# Mutating a nanobody against Cas5/CasD

The target was the type I-E CRISPR-associated protein Cas5/CasD.

Target sequence: MPTLLLQCVAPLQSWDTQSRFGVRATGREPSKSGVVGLLCAALGRPRTEPVDDLATLRMGVRVDKEGQILRDWHTAGKGGYLKASGSVERKNLITSTRYYLSDAAFLVGLESDDLPLLKQLHAALSNPHWMLFLGRKACPPSLPPYLADGLKEESGLLNVLAAYPWLGRNQKQYDSLIQVRVVLEDDAGSQVFHDHPISFEKGNRQFAPRRASTTFIEKPPFHQVPGTSEVPGTLSKEEN

Starting nanobody, numbered sequentially: EVQLVESGGGLVQAGGSLRLSCVASGISLSGGANAWYRQPPGNERDWVATILQDKTFYADSVKGRFTVSRDNAKNTLYLQMNSLEPEDTATYYCWDDDDRIWGQGTLVTVSS

Here is the predicted structure of the unmutated complex.
């Protein structure tokens, strides 16, 4: 079954899921709603259009760099200045928490037998209709999500994810790796995420539960990624 | 009510400097993620810089020349632009990530 690969590599990413009582949490990997939203942006699909076709793609994530969680305290309300300590709060203010991942890198696989759809998505990633970002507009990608060799007609989402070269570039970091974490969509999985997109319509955003399982695989191959050699002054490379 | 208002744009010669300001009203910028974007004439909006807490992030094209900062007491986001080039000519927009709102933009023109 074919698989489309894309990458999520940036100094800052945010994969928030819907939360209760104003608390948001990012998973430690891309959410399905976030990835489908990125695909919609690449296609130029407005929020009013259905996402059923994209929501049926089976998603897997290989975690090449786990990154570090950063917390953002936010107060929604009537123009007040709110300190994180809660020293002064305005009446009727709602405190919420946002989470970001710094210095993370993810390989995302989207498995489907609908090869025409995967070809359309691959083409859209190479020439996006709208600006792409990794969860939130404060989080642009440092490398394009597009992978020129990302359309794999081979079998097995896990096999395709395991074979693709490690997205990191630092030899010392690679040498210290033993294995990488992979999160696979799995109807029999014990993990539940509330990130299956039903609707992105403003005022009617809806998400359903999605089951997944986590496995660990041997670290993927290491080699220089074509066309990504170090460029002086690039935001994406802080290796030296 | 809730808005972001950019100011500080104008005409400047290549090699010059400008400081842009974005004043928030109706919301607090403190603790949130804020960004600067720019839209060159006839082109799409491009990311310039992001600030989150004490961390700052820059597009490659501006790294080393531009500095994003925030004054929480004044509820204001800044973009210090140094060593300006004609390619920096654009309308500059402020973005607040928590409330997902844009400012109205301020035009920067860099003459050669």
């Amino acid at each position: 079954m074919p698989t489309l690969l894309l990458q999520c590599v940036a100094p800052l990413q945010s994969w928030d899921t819907q939360s209760r009582f104003g608390v948001r949490a990012t998973g430690r990997e891309p959410s399905k709603s976030g990835v489908v939203g990125l695909l919609c942006a690449a296609l130029g699909r407005p929020r009013t259009e259905p996402v059923d076709d994209l929501a049926t793609l089976r998603m897997g994530v290989r975690v090449d760099k786990e990154g570090q969680i950063l917390r953002d305290w936010h107060t929604a309300g009537k123009g007040g200045y709110l300190k994180a300590s809660g020293s002064v709060e305005r009446k009727n203010l709602i405190t919420s928490t946002r989470y970001y991942l710094s210095d993370a890198a993810f390989l995302v696989g989207l498995e489907s037998d609908d090869l025409p759809l995967l070809k359309q998505l691959h083409a859209a990633l190479s020439n996006p209709h709208w600006m792409l970002f990794l969860g939130r507009k404060a989080c642009p990608p440092s490398l394009p999500p597009y992978l020129a060799d990302g359309l794999k007609e081979e079998s097995g989402l896990l096999n395709v994810l395991a074979a693709y070269p490690w997205l990191g570039r630092n030899q010392k970091q690679y040498d210290s790796l033993i294995q990488v974490r992979v999160v696979l969509e799995d109807d029999a999985g014990s993990q539940v995420f509330h990130d299956h997109p039903i609707s992105f319509e403003k005022g009617n955003r809806q998400f359903a539960p999605r089951r997944a399982s986590t496995t660990f695989i041997e670290k993927p191959p290491f080699h220089q990624v074509p066309g990504t050699s170090e460029v002086p002054g690039t935001l994406s490379k802080e290796e030296n | 009510e809730v808005q972001l208002v950019e100011s500080g744009g104008g005409l400047v010669q290549a090699g010059g400097s400008l400081r842009l300001s974005c004043v928030a009203s109706g919301i607090s910028l403190s603790g949130g993620a804020n960004a600067w974007y720019r839209q060159p004439p006839g082109n799409e909006r491009d990311w310039v810089a992001t600030i989150l807490q004490d961390k700052t992030f820059y597009a490659d094209s501006v790294k080393g020349r531009f500095t994003v900062s925030r004054d929480n007491a004044k509820n204001t986001l800044y973009l210090q632009m140094n060593s300006l080039e004609p390619e920096d000519t654009a309308t500059y927009y402020c973005w607040d990530d928590d409330d997902r709102i844009w400012g109205q933009g301020t035009l920067v023109t860099v003459s050669s």

All structures and outcomes were computed, not measured, and reflect how a structure prediction model scored each variant's interface.

## L to V at position 52, F to Y at position 57

This mutant ranked lower than the starting nanobody, which remained the template. In the binder's CDR2, L52 had rested against target L12, L70 and Y100, and F57 against target P11 and L12. The mutant could not be placed reliably, but valine may have been too short for that hydrophobic patch.

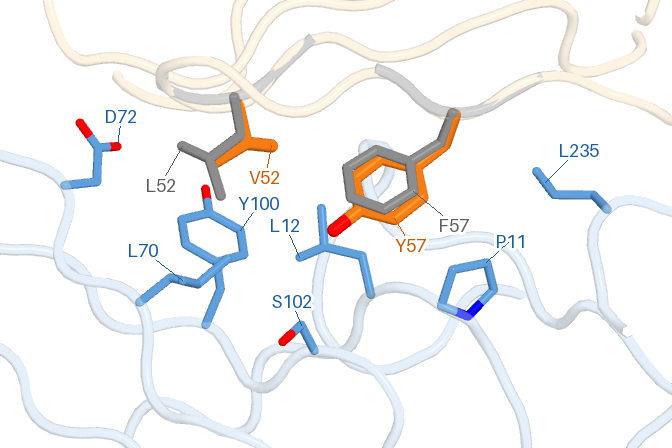
L to V at position 52 and F to Y at 57, overlaid on the template's pose near target P11, L12 and L70, with old side chains gray, new ones orange and target residues blue. Each close-up shows one of several predicted models, with close polar atoms joined by dashes; the description keeps to bonds found in a majority of the models.

## G to E at position 26, G to N at 32, L to H at 52

Predicted affinity decreased sharply, and the binding pose was uncertain. In CDR1, G26 had lacked a steady partner and G32 had only grazed target D72. A polar histidine may have suited L52's hydrophobic surroundings poorly, though its effect was not isolated.

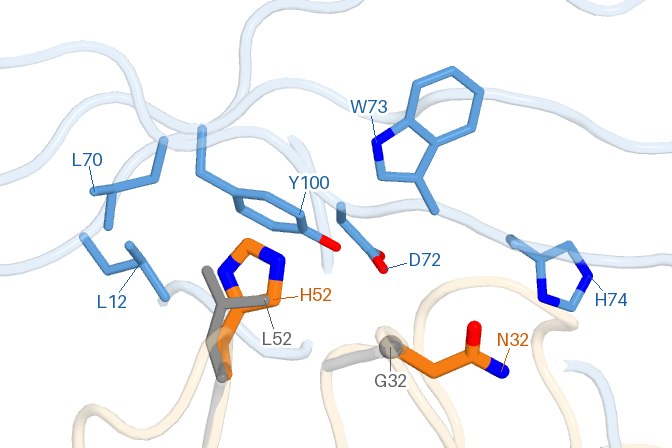
L to H at position 52 and G to N at 32, overlaid on the template's pose near target L70, D72 and Y100.

## S to R at position 28, A to L at position 33

The calculation disfavored this CDR1 pair and gave no dependable pose. Binder S28 had made no lasting contact, whereas A33 had lain against target Y100, where leucine may have been too bulky.

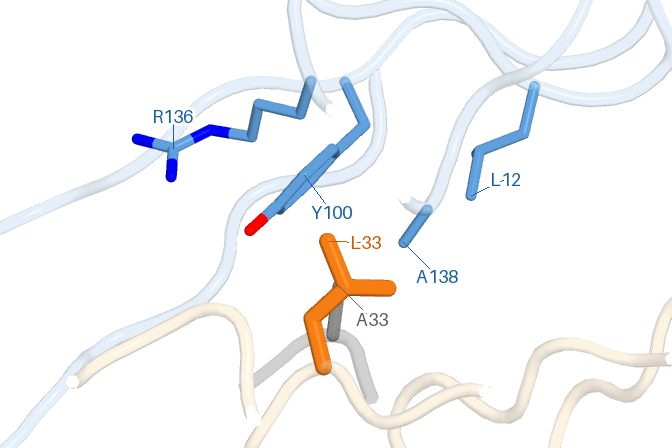
A to L at position 33, near target L12, Y100 and A138.

## G to D at position 32, L to M at position 52

The mutant was inferior by the score, with its placement unresolved. Aspartate might have been repelled by target D72, and flexible methionine might have fitted the hydrophobic patch less snugly than leucine.

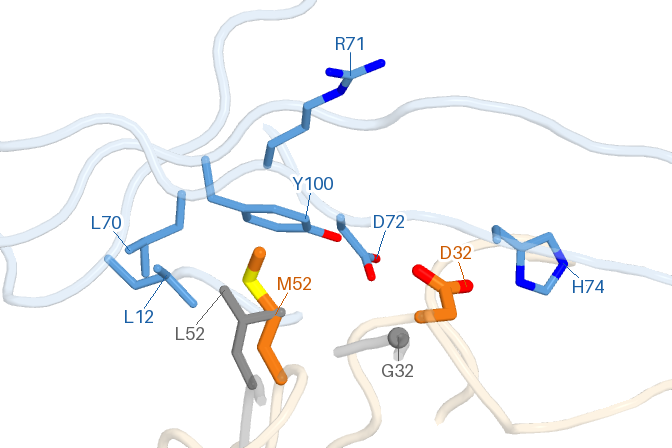
L to M at position 52 and G to D at 32, near target L12, L70 and D72.

## G to L at position 32, D to N at 97, D to G at 98

These mutations ranked far lower and left the pose in doubt. In CDR3, D97 had formed a salt bridge with target R136 and hydrogen bonds with target Y100 and the A138 backbone. Binder D98 had hydrogen-bonded to target H74. Disturbing this network plausibly outweighed any relief of repulsion between D98 and target D72.

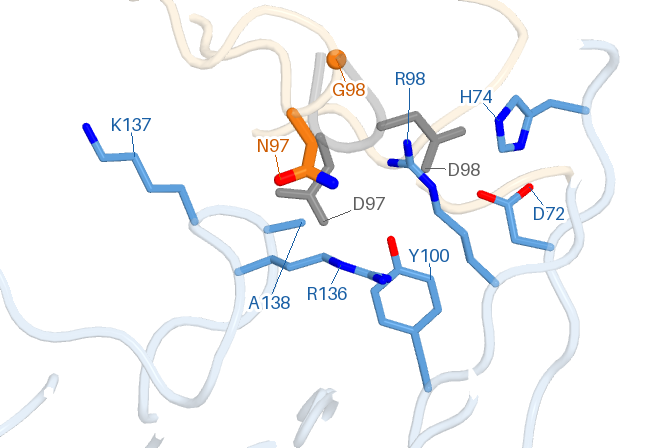
D to N at position 97 and D to G at 98, near target H74, Y100 and R136.

## Q to L at position 53, R to E at position 100

Predicted affinity increased, and this mutant became the template. In CDR3, R100 had sat near the like charge of target R205, whereas the new glutamate formed salt bridges with target R24 and R136. In CDR2, leucine gave up Q53's hydrogen bond to the target R71 backbone and only brushed that residue. The charge reversal seemed the likelier contributor, but neither mutation was tested alone.

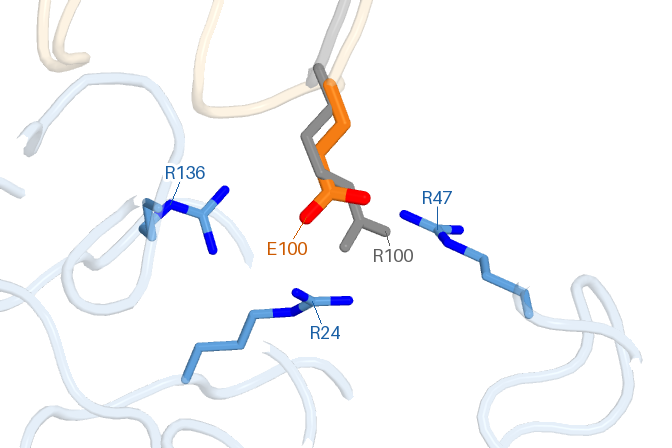
R to E at position 100, near target R24, R47 and R136.

## G to P at position 31, G to V at 32, E to V at 100

This set was predicted to be very harmful, and no reliable pose emerged. Valine could not sustain binder E100's salt bridges. Replacing both CDR1 glycines may also have restricted the loop where G32's backbone had hydrogen-bonded to target D72.

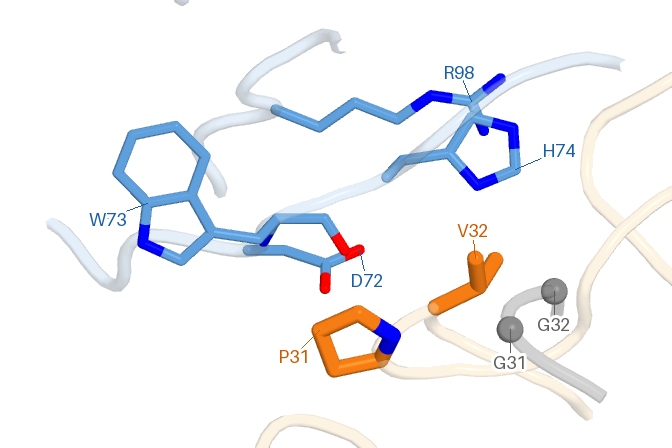
G to P at position 31 and G to V at 32, near target D72, W73 and H74.

## G to Y at position 31, T to R at 50, E to D at 100

The mutant ranked far below the template and could not be positioned with confidence. In CDR2, T50 had nestled against target A138 and hydrogen-bonded to its backbone, a spot probably too tight for arginine. Tyrosine added bulk where G31 had skimmed target D72, and aspartate shortened the reach of the acid at binder position 100.

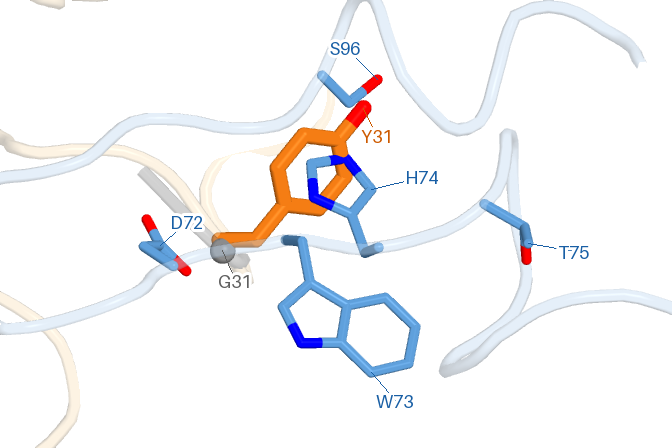
G to Y at position 31, overlaid on the template's pose near target D72, H74 and S96.

## S to T at position 28, S to L at 30, F to Y at 57

The calculation favored this mutant, making it the new template. Binder Y57 kept the aromatic contact with target P11 and L12, while T28 and L30 in CDR1 had no steady partners. Elsewhere, binder A35 came to rest on target A138. The contacts at the mutated positions did not explain the gain.

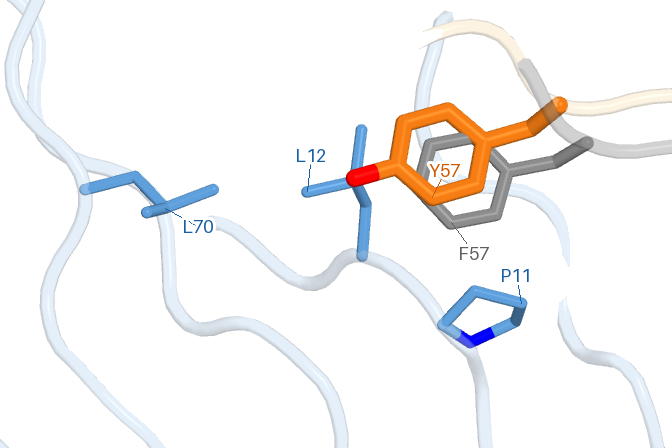
F to Y at position 57, near target P11, L12 and L70.

## L to G at position 30, D to N at 98, D to A at 99

This mutant was superior by the score and was carried forward. Binder D98, by then salt-bridged to target R98, gave way to an asparagine that hydrogen-bonded to target S96 and kept a backbone hydrogen bond to R98. Binder G30 lightly touched target D72 and T75, while position 99 stayed unengaged. The pose shifted and binder G32 lost its bond to D72, so the benefit may have come from the overall fit.

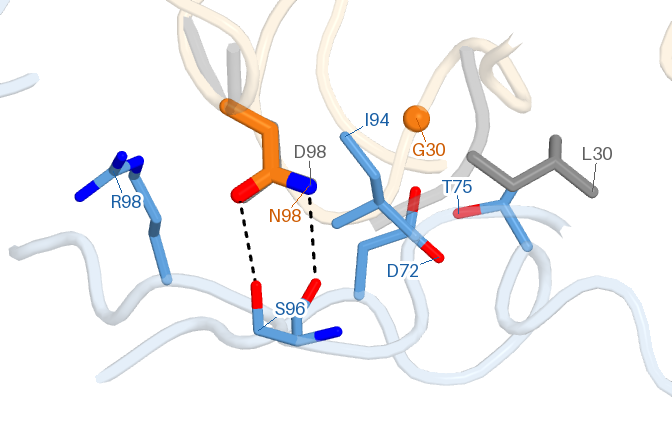
D to N at position 98 and L to G at 30, with the old binder overlaid on the new pose near target D72, S96 and R98.

## G to S at position 30, L to Q at 53, E to R at 100

Restoring these three starting residues greatly decreased predicted affinity and made the pose uncertain. Binder L53 had been packed against target R71 and D72, and E100 paired with target R98 and R136. An arginine beside those two positive charges would probably be repelled.

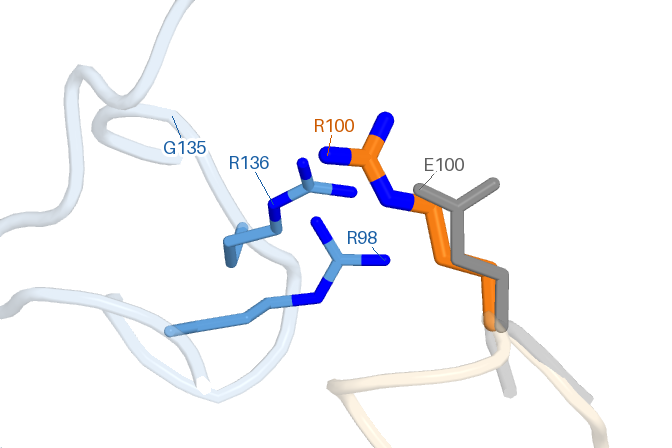
E to R at position 100, overlaid on the template's pose near target R98 and R136.

## I to T at position 27, A to S at position 35

This CDR1 pair ranked lower. Binder T27 gained a glancing contact with target Y81, but S35 only grazed target K137 and A138, where alanine had sat against A138. The pose moved, breaking a salt bridge between binder framework R70 and target D72. A hydroxyl may have been a poor match for alanine's small nonpolar contact.

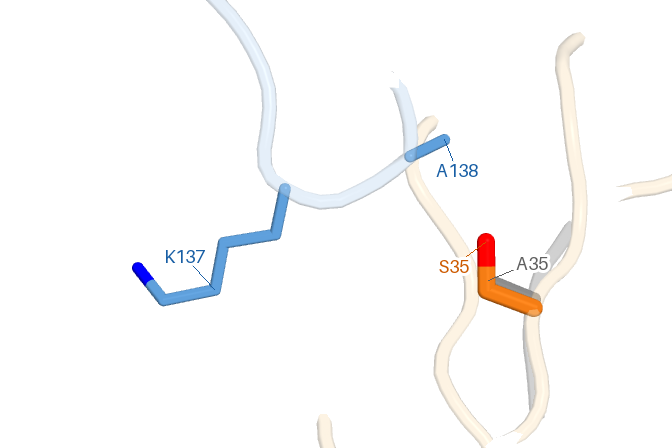
A to S at position 35, near target K137 and A138.

## W to Y at position 95, N to W at position 98

The calculation strongly disfavored these CDR3 mutations. Binder W95 had covered target K137 and A138, but tyrosine reached only K137. Binder W98 lay against target H74, S96 and R98 without asparagine's hydrogen bonds.

In the shifted pose, binder Y37 met target F133 and D97 regained its salt bridge with target R136. However, the binder lost R70's salt bridge, along with A35's packing and D97's hydrogen bond at target A138. Those losses apparently mattered more.

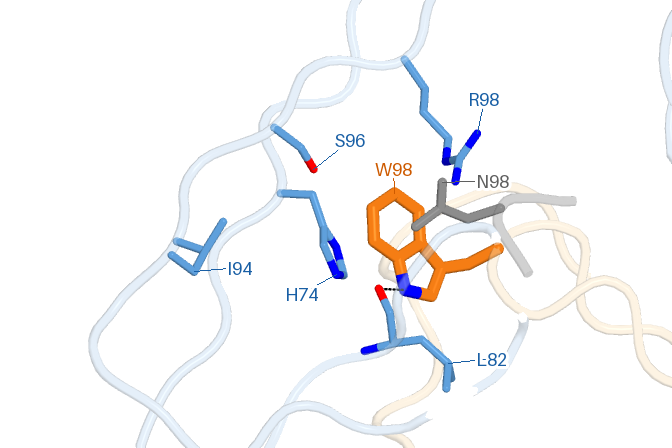
N to W at position 98, near target H74, S96 and R98.

## L to Y at position 29, G to D at 31, L to R at 53

By the score, this mutant was far inferior. Binder G31's backbone hydrogen bond with target R98 disappeared, leaving aspartate just touching the similarly charged target D72. Binder R53 traded leucine's packing for a hydrogen bond to the target R71 backbone, and CDR1 position 29 remained unengaged.

As the pose changed, binder G32 and N98 gained hydrogen bonds to target D72. These seemingly did not offset the losses, which included binder A33's backbone bond to target Y100 and binder R70's salt bridge.

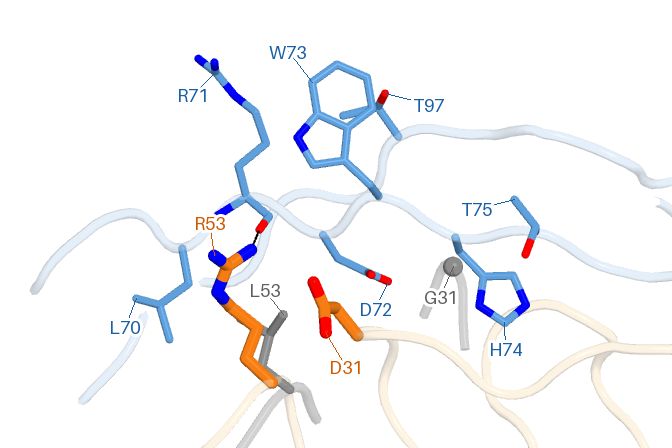
L to R at position 53 and G to D at 31, near target R71, D72 and H74.

## L to P at position 29, D to N at 97, E to L at 100

Predicted affinity fell steeply, with no trustworthy pose. Binder D97 had hydrogen-bonded to target R98, Y100 and A138, and E100 had bridged target R98 and R136. Removing both acids probably left this basic patch poorly complemented, and proline may have distorted CDR1.

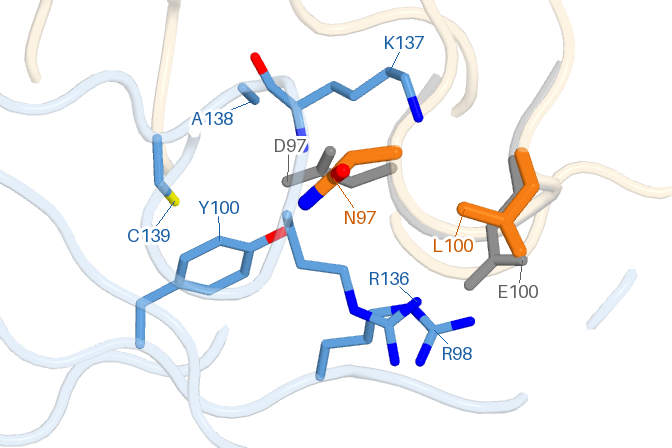
D to N at position 97 and E to L at 100, overlaid on the template's pose near target R98, Y100 and R136.

## L to P at position 29, G to A at 31, T to E at 50

These mutations were predicted to be highly harmful, and the binder's placement was unclear. Glutamate was probably too long and too charged to replace T50 against target A138. The CDR1 changes may also have upset G31's backbone pairing with target R98.

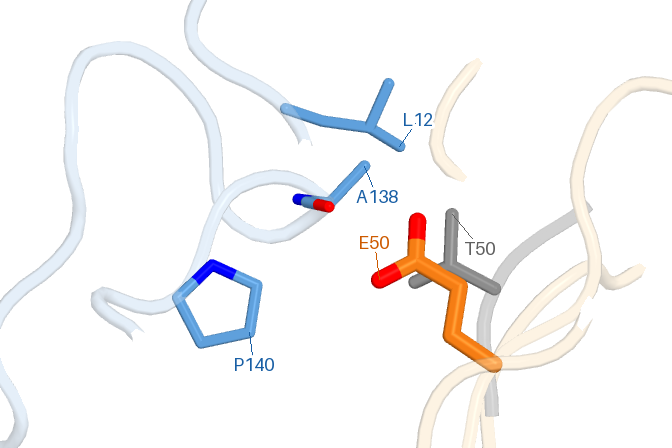
T to E at position 50, near target L12, A138 and P140.

## The final design and what the predictions favored

The best design ranked far above the start and had a confidently predicted interface. It carried S to T at position 28, S to G at 30, Q to L at 53, F to Y at 57, D to N at 98, D to A at 99 and R to E at 100.

Final sequence: EVQLVESGGGLVQAGGSLRLSCVASGITLGGGANAWYRQPPGNERDWVATILLDKTYYADSVKGRFTVSRDNAKNTLYLQMNSLEPEDTATYYCWDDNAEIWGQGTLVTVSS

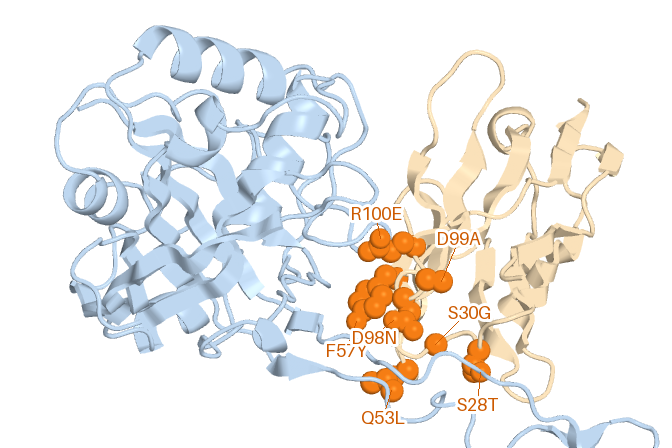
The final complex, with the target pale blue, the binder pale orange and side chains that differ from the start as orange spheres.

Because mutations always came in groups, the preferences at single positions are inferences. The predictions favored acidic CDR3 residues, D97 and E100, facing target R98 and R136, with binder N98 hydrogen-bonding to target S96. On the target's hydrophobic patch of P11, L12, L70 and Y100, they favored leucine at binder position 52 and an aromatic ring at 57, with L53 packed alongside.

Around target K137 and A138, the favored binder combined small A35 and T50 with the large ring of W95. Its framework aromatics Y37, W47 and W102 covered target M131, K137 and P140, and its R70 paired with target D72, though none of these was varied.

Mutants ranked lower when they removed the charge of binder D97 or E100, replaced L52 or the glycines at 31 and 32, or put larger side chains at 33, 35 or 50.